# Editing a nanobody against a Caudoviricetes coil containing protein

The target was a coil containing protein from unclassified Caudoviricetes: MKTSHKELLKQLSKDSHDYFEVTEGKHPELVEELNNLIQGEYVQLTINKRCYLVQQDTYDFVGYQTVTFTNLSTTKNLNLSDL

The starting nanobody, numbered sequentially like the target, was: QVQLQESGGGLVQAGGSLTLSCAVSGLTSSTRALGWFRQAPGKEREFVAAIYVREGDTYYTDSVKGRFTISRDNAKNTVFLQMNSLKPEDTAVYYCAARVVRIIPSTGYPERSDYWGQGTQVTVSS

All structures and binding effects here were computed, not measured.

## Around the target's Phe61

In the first trial, A33S+A98R+R99T rendered the binder less potent in the prediction. Binder Ala33 and Arg99 had rested against target Phe61, with Ala98 grazing it. Arg99 had also made a salt bridge to target Asp57 and a hydrogen bond to the backbone of target Tyr59. The variant had no reliable pose, so I could not tell which change mattered.

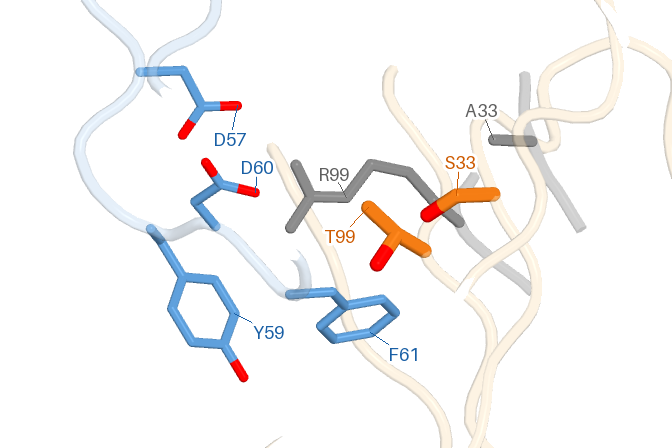
R99T and A33S near target Asp57, Tyr59 and Phe61, with old side chains gray, new ones orange and target residues blue. The close-ups each come from a single predicted structure, whose polar contacts are dashed; only those that persist from model to model count as bonds in the text.

With G35R+R99H+D114N included, the binder was predicted to underperform the starting design. Binder Gly35 and Asp114 had only brushed target Phe61, the ring that Arg99 lay against. No clear placement emerged, though putting a long, charged arginine where glycine had no side chain may have crowded that area.

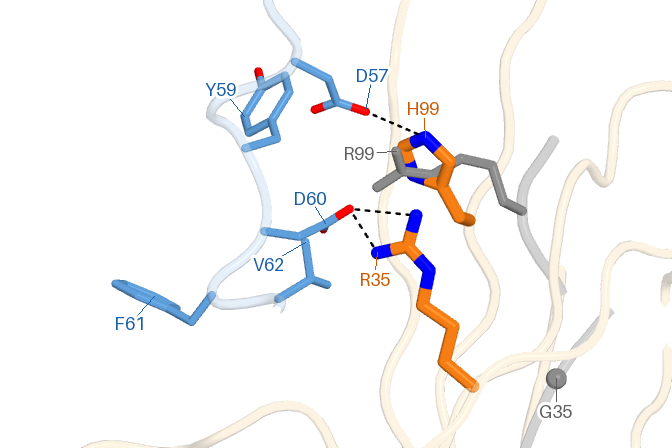
R99H and G35R near target Asp57, Asp60 and Phe61.

Once L34P+A98T+I103T was made, the modelled interaction was undermined and the pose became uncertain. Binder Leu34 and Ala98 had been marginal to target Phe61, while Ile103 had leaned on target Thr70. Proline removes a backbone hydrogen bond donor and could have distorted the strand leaving CDR1.

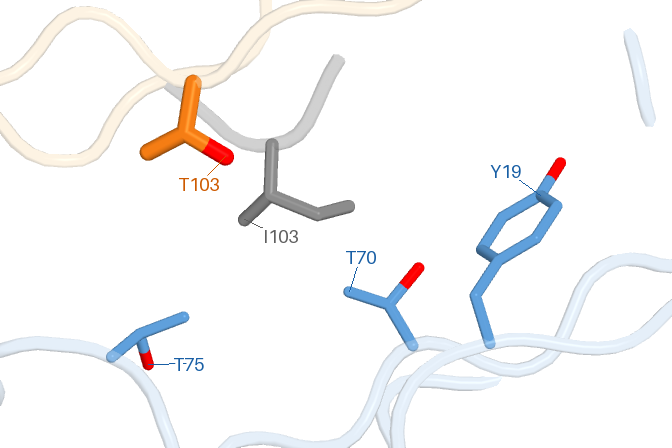
I103T near target Tyr19 and Thr70, with the variant overlaid on the earlier pose.

## CDR2 and the target's Glu21 and Thr23

Y52K+R54S+R99L made the binder a weaker predicted partner, with no dependable pose. Binder Tyr52 had hydrogen bonded to target Glu21 and covered Thr23 and Val62, Arg54 had hydrogen bonded to target Ser16, and Arg99 had paired with target Asp57. Lysine could in principle pair with a glutamate, but it lacks tyrosine's flat packing surface.

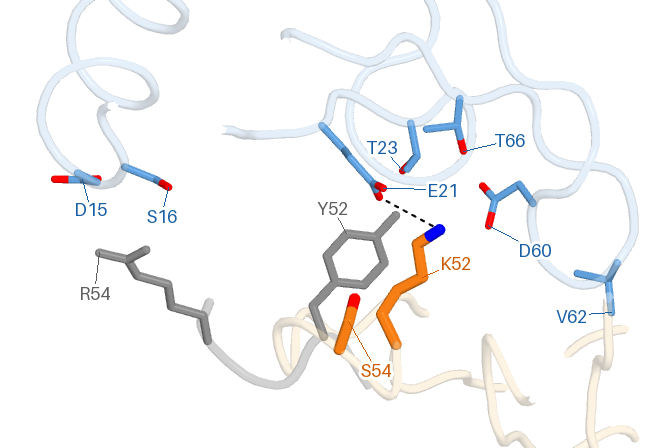
Y52K and R54S near target Ser16, Glu21, Thr23 and Val62.

Carrying Y52L+R54N+D57S, the binder was expected to trail the starting design, and its position was unresolved. Leucine kept binder position 52 hydrophobic but gave up the ring and hydroxyl that had met target Glu21. The other edits shortened binder Arg54 and Asp57, which had reached target Ser16 and Lys26, respectively.

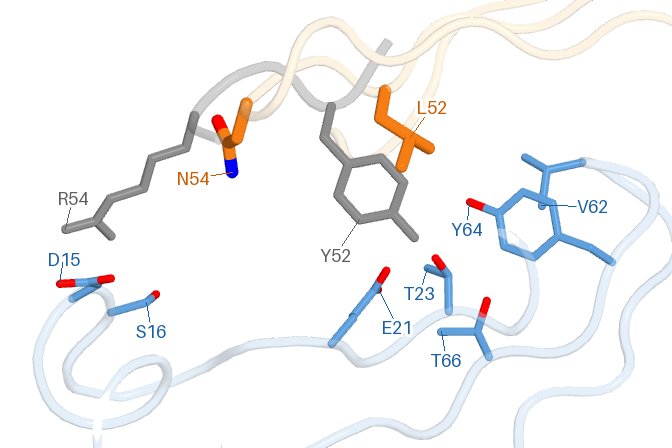
Y52L and R54N near target Ser16, Glu21 and Val62.

After Y52R+R99D+P110E, the computed interaction was weaker. The edits replaced binder Tyr52 opposite target Glu21, Arg99 opposite target Asp57, and Pro110, which had skimmed target Tyr19, Gln55 and Thr70. There was no trustworthy pose to inspect. Lysine, leucine and arginine had now all lost at position 52, suggesting that tyrosine suited it, although none was tested alone.

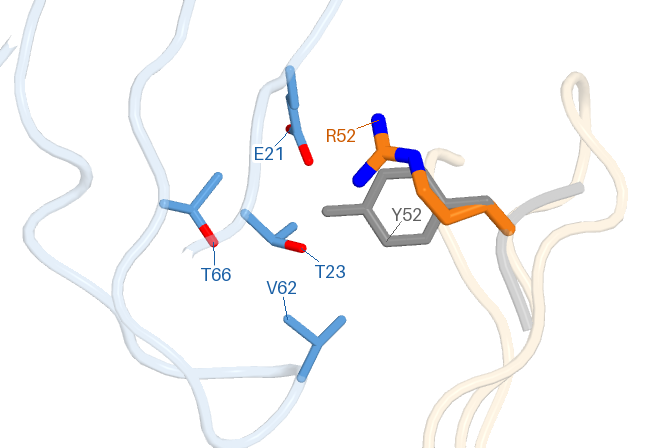
Y52R near target Glu21, Thr23 and Val62, with the variant overlaid on the earlier pose.

## The binder's Tyr59

Y59M+A97L+P110Q lowered predicted potency and left the docking uncertain. Binder Tyr59 had hydrogen bonded to target Thr23 and nestled against Gly25, Lys26 and Tyr64, a mixed role that methionine is poorly equipped to fill. Leucine may also have been too bulky where binder Ala97 met target Phe61. Binder Pro110 had made little contact.

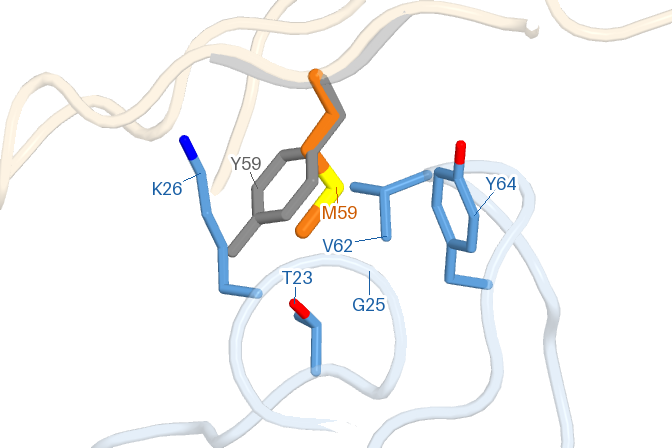
Y59M near target Thr23, Lys26 and Tyr64, with the variant overlaid on the earlier pose.

As long as Y59D+V101I+P110E was included, the binder lagged the starting design in the prediction, again without a settled pose. Aspartate at binder position 59 offered a charge near target Lys26 but probably too little reach and surface to replace tyrosine. The accompanying edits enlarged binder Val101, which had touched target Tyr19, and put a charge at the peripheral position 110.

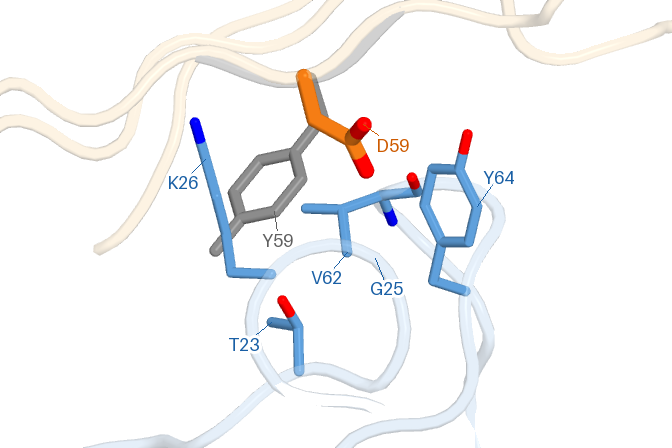
Y59D near target Thr23, Lys26 and Tyr64, with the variant overlaid on the earlier pose.

## The target's acidic residues

Once R32L+R99E+D114T was made, the predicted interaction was greatly strengthened, and this became the best design so far. Binder Leu32 lay against target Glu21, whereas Arg32 had lain against Tyr19. Binder Glu99 gave up the salt bridge to target Asp57, packed against Asp60 and Phe61, and hydrogen bonded to the Phe61 backbone. Binder Thr114 still only grazed that ring, and Tyr52 switched its hydrogen bond from target Glu21 to Asp60.

Glu99 sat close to the like charges of target Glu21 and Asp60, so simple charge matching did not explain the gain. Its backbone contact may have helped, given that the shorter aspartate had appeared in a losing variant, but no edit was isolated.

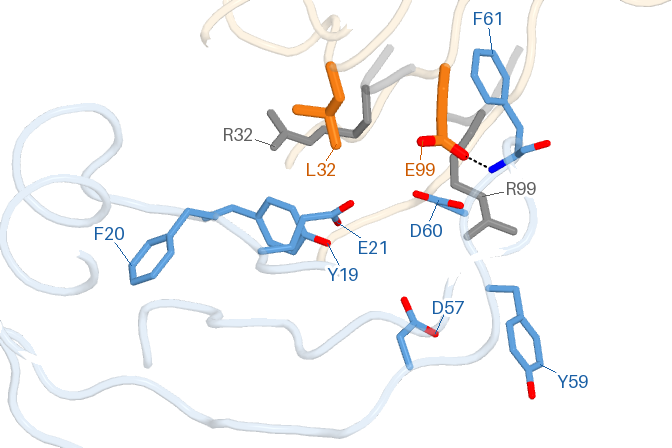
R99E and R32L near target Tyr19, Glu21, Asp60 and Phe61.

Y59L+R112N+T114F rendered the binder far less potent in the model, with no credible pose. In the best design so far, binder Tyr59 had hydrogen bonded to the backbone of target Gly25 and Lys26, and Arg112 had formed salt bridges with target Glu21 and Asp57. Leucine cannot make those hydrogen bonds, and asparagine has no charge. Phenylalanine also added bulk where binder Thr114 skirted target Phe61.

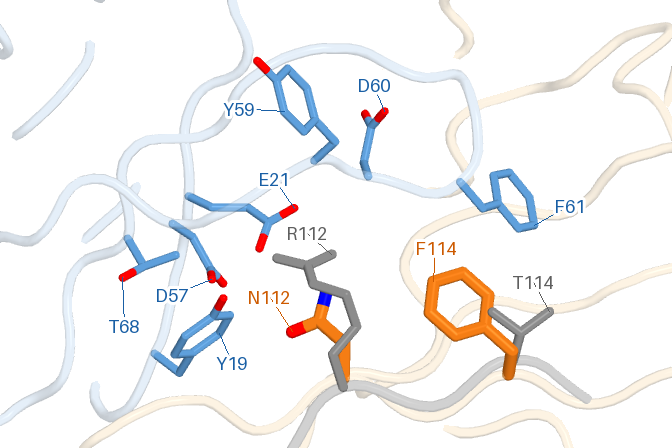
R112N and T114F near target Glu21, Asp57 and Phe61, with the variant overlaid on the earlier pose.

With G35N+R54K+Y109H, the binder was predicted to fall well behind the best design so far and could not be placed reliably. Binder Arg54 had been forming a salt bridge with target Asp15, Tyr109 had rested on target Thr75, and Gly35 had bordered target Phe61. Lysine kept the charge at position 54, so either arginine's shape mattered or the other edits did the damage.

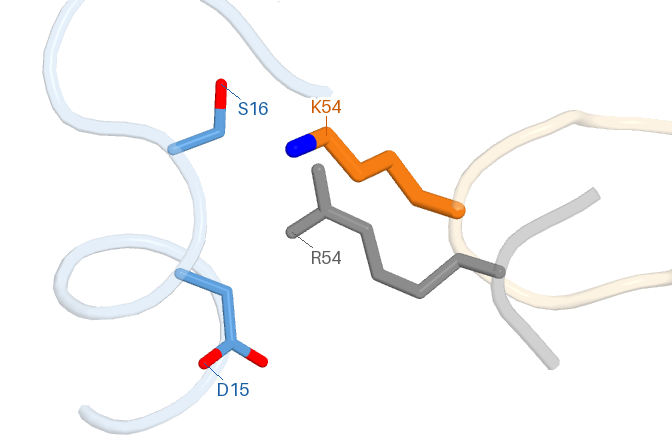
R54K near target Asp15 and Ser16.

## CDR3 and the target's Tyr19

Adding S30R+S106T+P110V strengthened the computed interaction, giving a new best design so far. Binder Arg30 brushed target Asp18 and Tyr19, where serine had made no steady contact, and Thr106 sat more firmly on target Leu78. Binder Val110 kept proline's contact with target Tyr19 but exchanged Thr70 for Thr68. Elsewhere, binder Leu32 reached target Tyr19 and Glu55 formed a salt bridge with target Lys26. The gain plausibly came from several small improvements together.

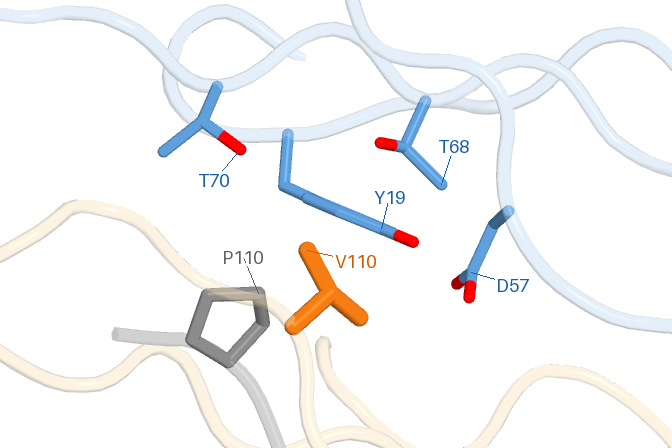
P110V near target Tyr19, Thr68 and Thr70, with the old binder overlaid on the new pose.

A33E+T106S+V110P sharply reduced predicted potency and left no clear pose. The edits at binder positions 106 and 110 undid recent changes next to target Leu78, Tyr19 and Thr68. Because serine and proline had supported a pose before, I suspected A33E most, since it put a larger, charged side chain where alanine had met target Phe61.

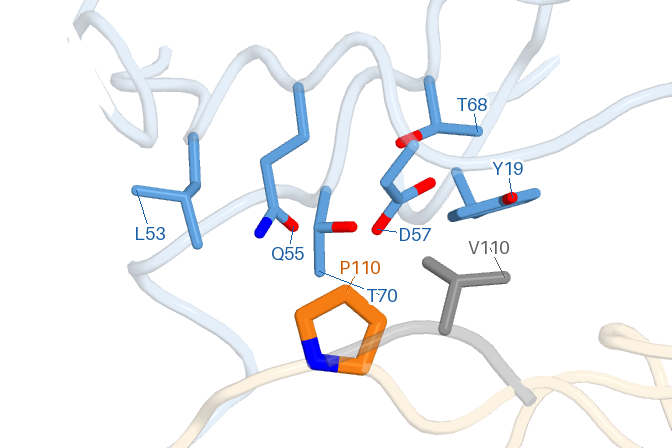
V110P near target Tyr19, Thr68 and Thr70.

## CDR2 and the edges of the site

With E55F+Y109T+V110D included, the binder was predicted to outbind the best design so far by a wide margin, and it took over that role. Binder Phe55 traded glutamate's salt bridge with target Lys26 for packing against Lys26 and His27. Binder Thr109 and Asp110 made no lasting contact, whereas Tyr109 had grazed target Gln55 and Val110 had met Tyr19 and Thr68.

The pose shifted, bringing binder Leu32 onto target Asp60, Tyr52 onto Thr23 and Arg54 onto Phe20. An aromatic ring can suit a lysine's hydrocarbon stem and a neighbouring histidine, but the CDR3 edits might equally have allowed the move.

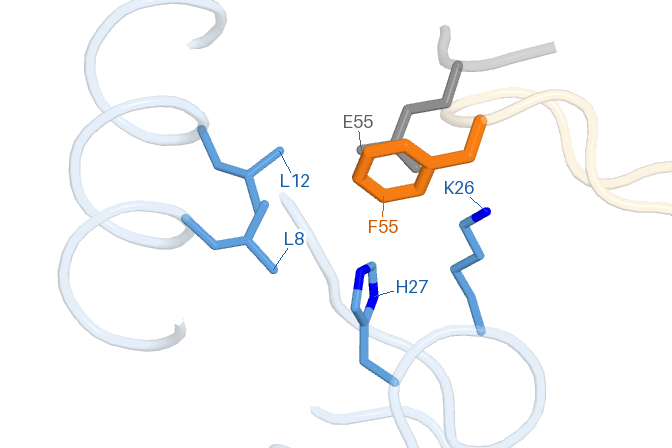
E55F near target Leu8, Leu12, Lys26 and His27.

Once S29A+R54K+T114A was made, the modelled interaction was badly undermined and the pose was indeterminate. Binder Arg54 had packed on target Phe20 and formed a salt bridge with Glu21, while Ser29 and Thr114 had just brushed target Tyr19 and Phe61, respectively. This second loss involving lysine hinted that arginine's flat guanidinium group offered more than charge.

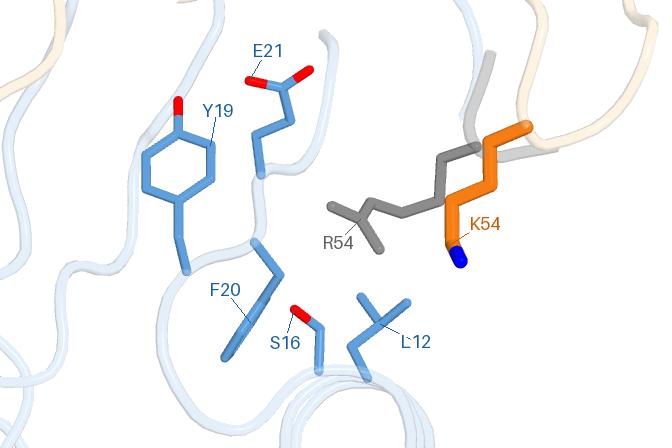
R54K near target Tyr19, Phe20 and Glu21.

S29D+A50K+D57P left the binder much less potent by prediction, with no convincing placement. Binder Ala50 had sat at the edge of target Phe61 and Val62, where lysine may have been too long and polar. Proline replaced the binder's Asp57 against target Lys26 and could have strained CDR2. Binder Ser29 had contributed little contact.

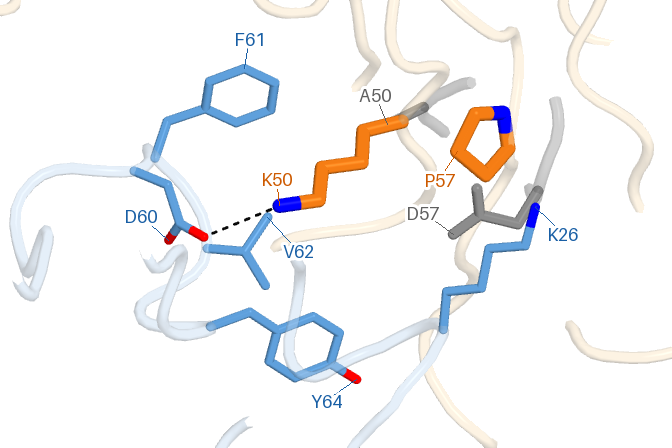
A50K and D57P near target Lys26, Phe61 and Val62.

Bearing S29K+G35F+F55R, the binder was expected to do far worse than the best design so far, and its docking was uncertain. Arginine replaced the binder's Phe55 ring with a positive charge beside target Lys26 and His27, while phenylalanine at binder position 35 may have crowded target Phe61. Binder Ser29's faint contact with target Tyr19 offered little explanation.

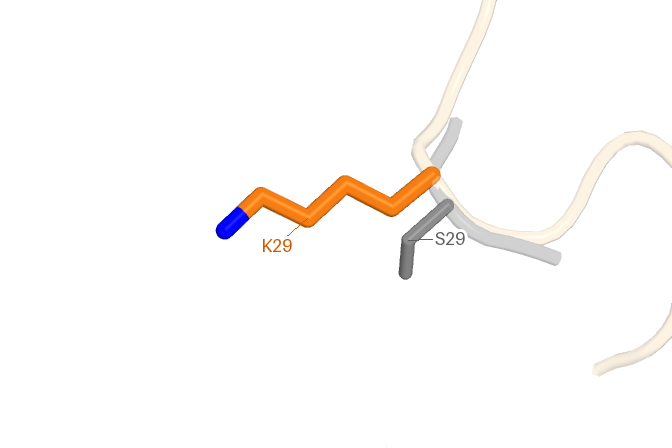
S29K, with the variant overlaid on the earlier pose and no target residue close enough to draw.

## The interface as a whole

The best design overall carried S30R+R32L+E55F+R99E+S106T+Y109T+P110D+D114T. It was predicted to bind far better than the start, with a well-defined modelled interface.

Its sequence was: QVQLQESGGGLVQAGGSLTLSCAVSGLTSRTLALGWFRQAPGKEREFVAAIYVRFGDTYYTDSVKGRFTISRDNAKNTVFLQMNSLKPEDTAVYYCAAEVVRIIPTTGTDERSTYWGQGTQVTVSS

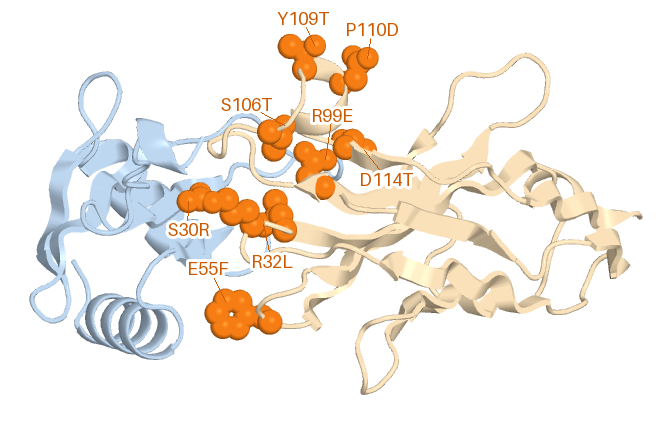
The final complex, with the target pale blue, the binder pale orange and side chains that differ from the start as orange spheres.

Edits always came in groups, so these preferences are inferences. Around target Phe61 and Val62, the predictions favored small binder residues at 33, 35, 50 and 97, alongside framework Phe37 and Phe47, with Glu99 reaching the Phe61 backbone. Target Tyr19 was covered by binder Arg30, Val101 and Ile103, and target Glu21 and Asp60 by binder Leu32.

In and beside CDR2, they favored Tyr52 for packing and hydrogen bonding at target Asp60, Arg54 against target Phe20 and Glu21, Phe55 against target Lys26 and His27, and Tyr59 for the backbone of target Gly25 and Lys26. They argued against enlarging the small residues around Phe61, replacing either tyrosine, treating lysine as equivalent to Arg54, or choosing edits by charge alone.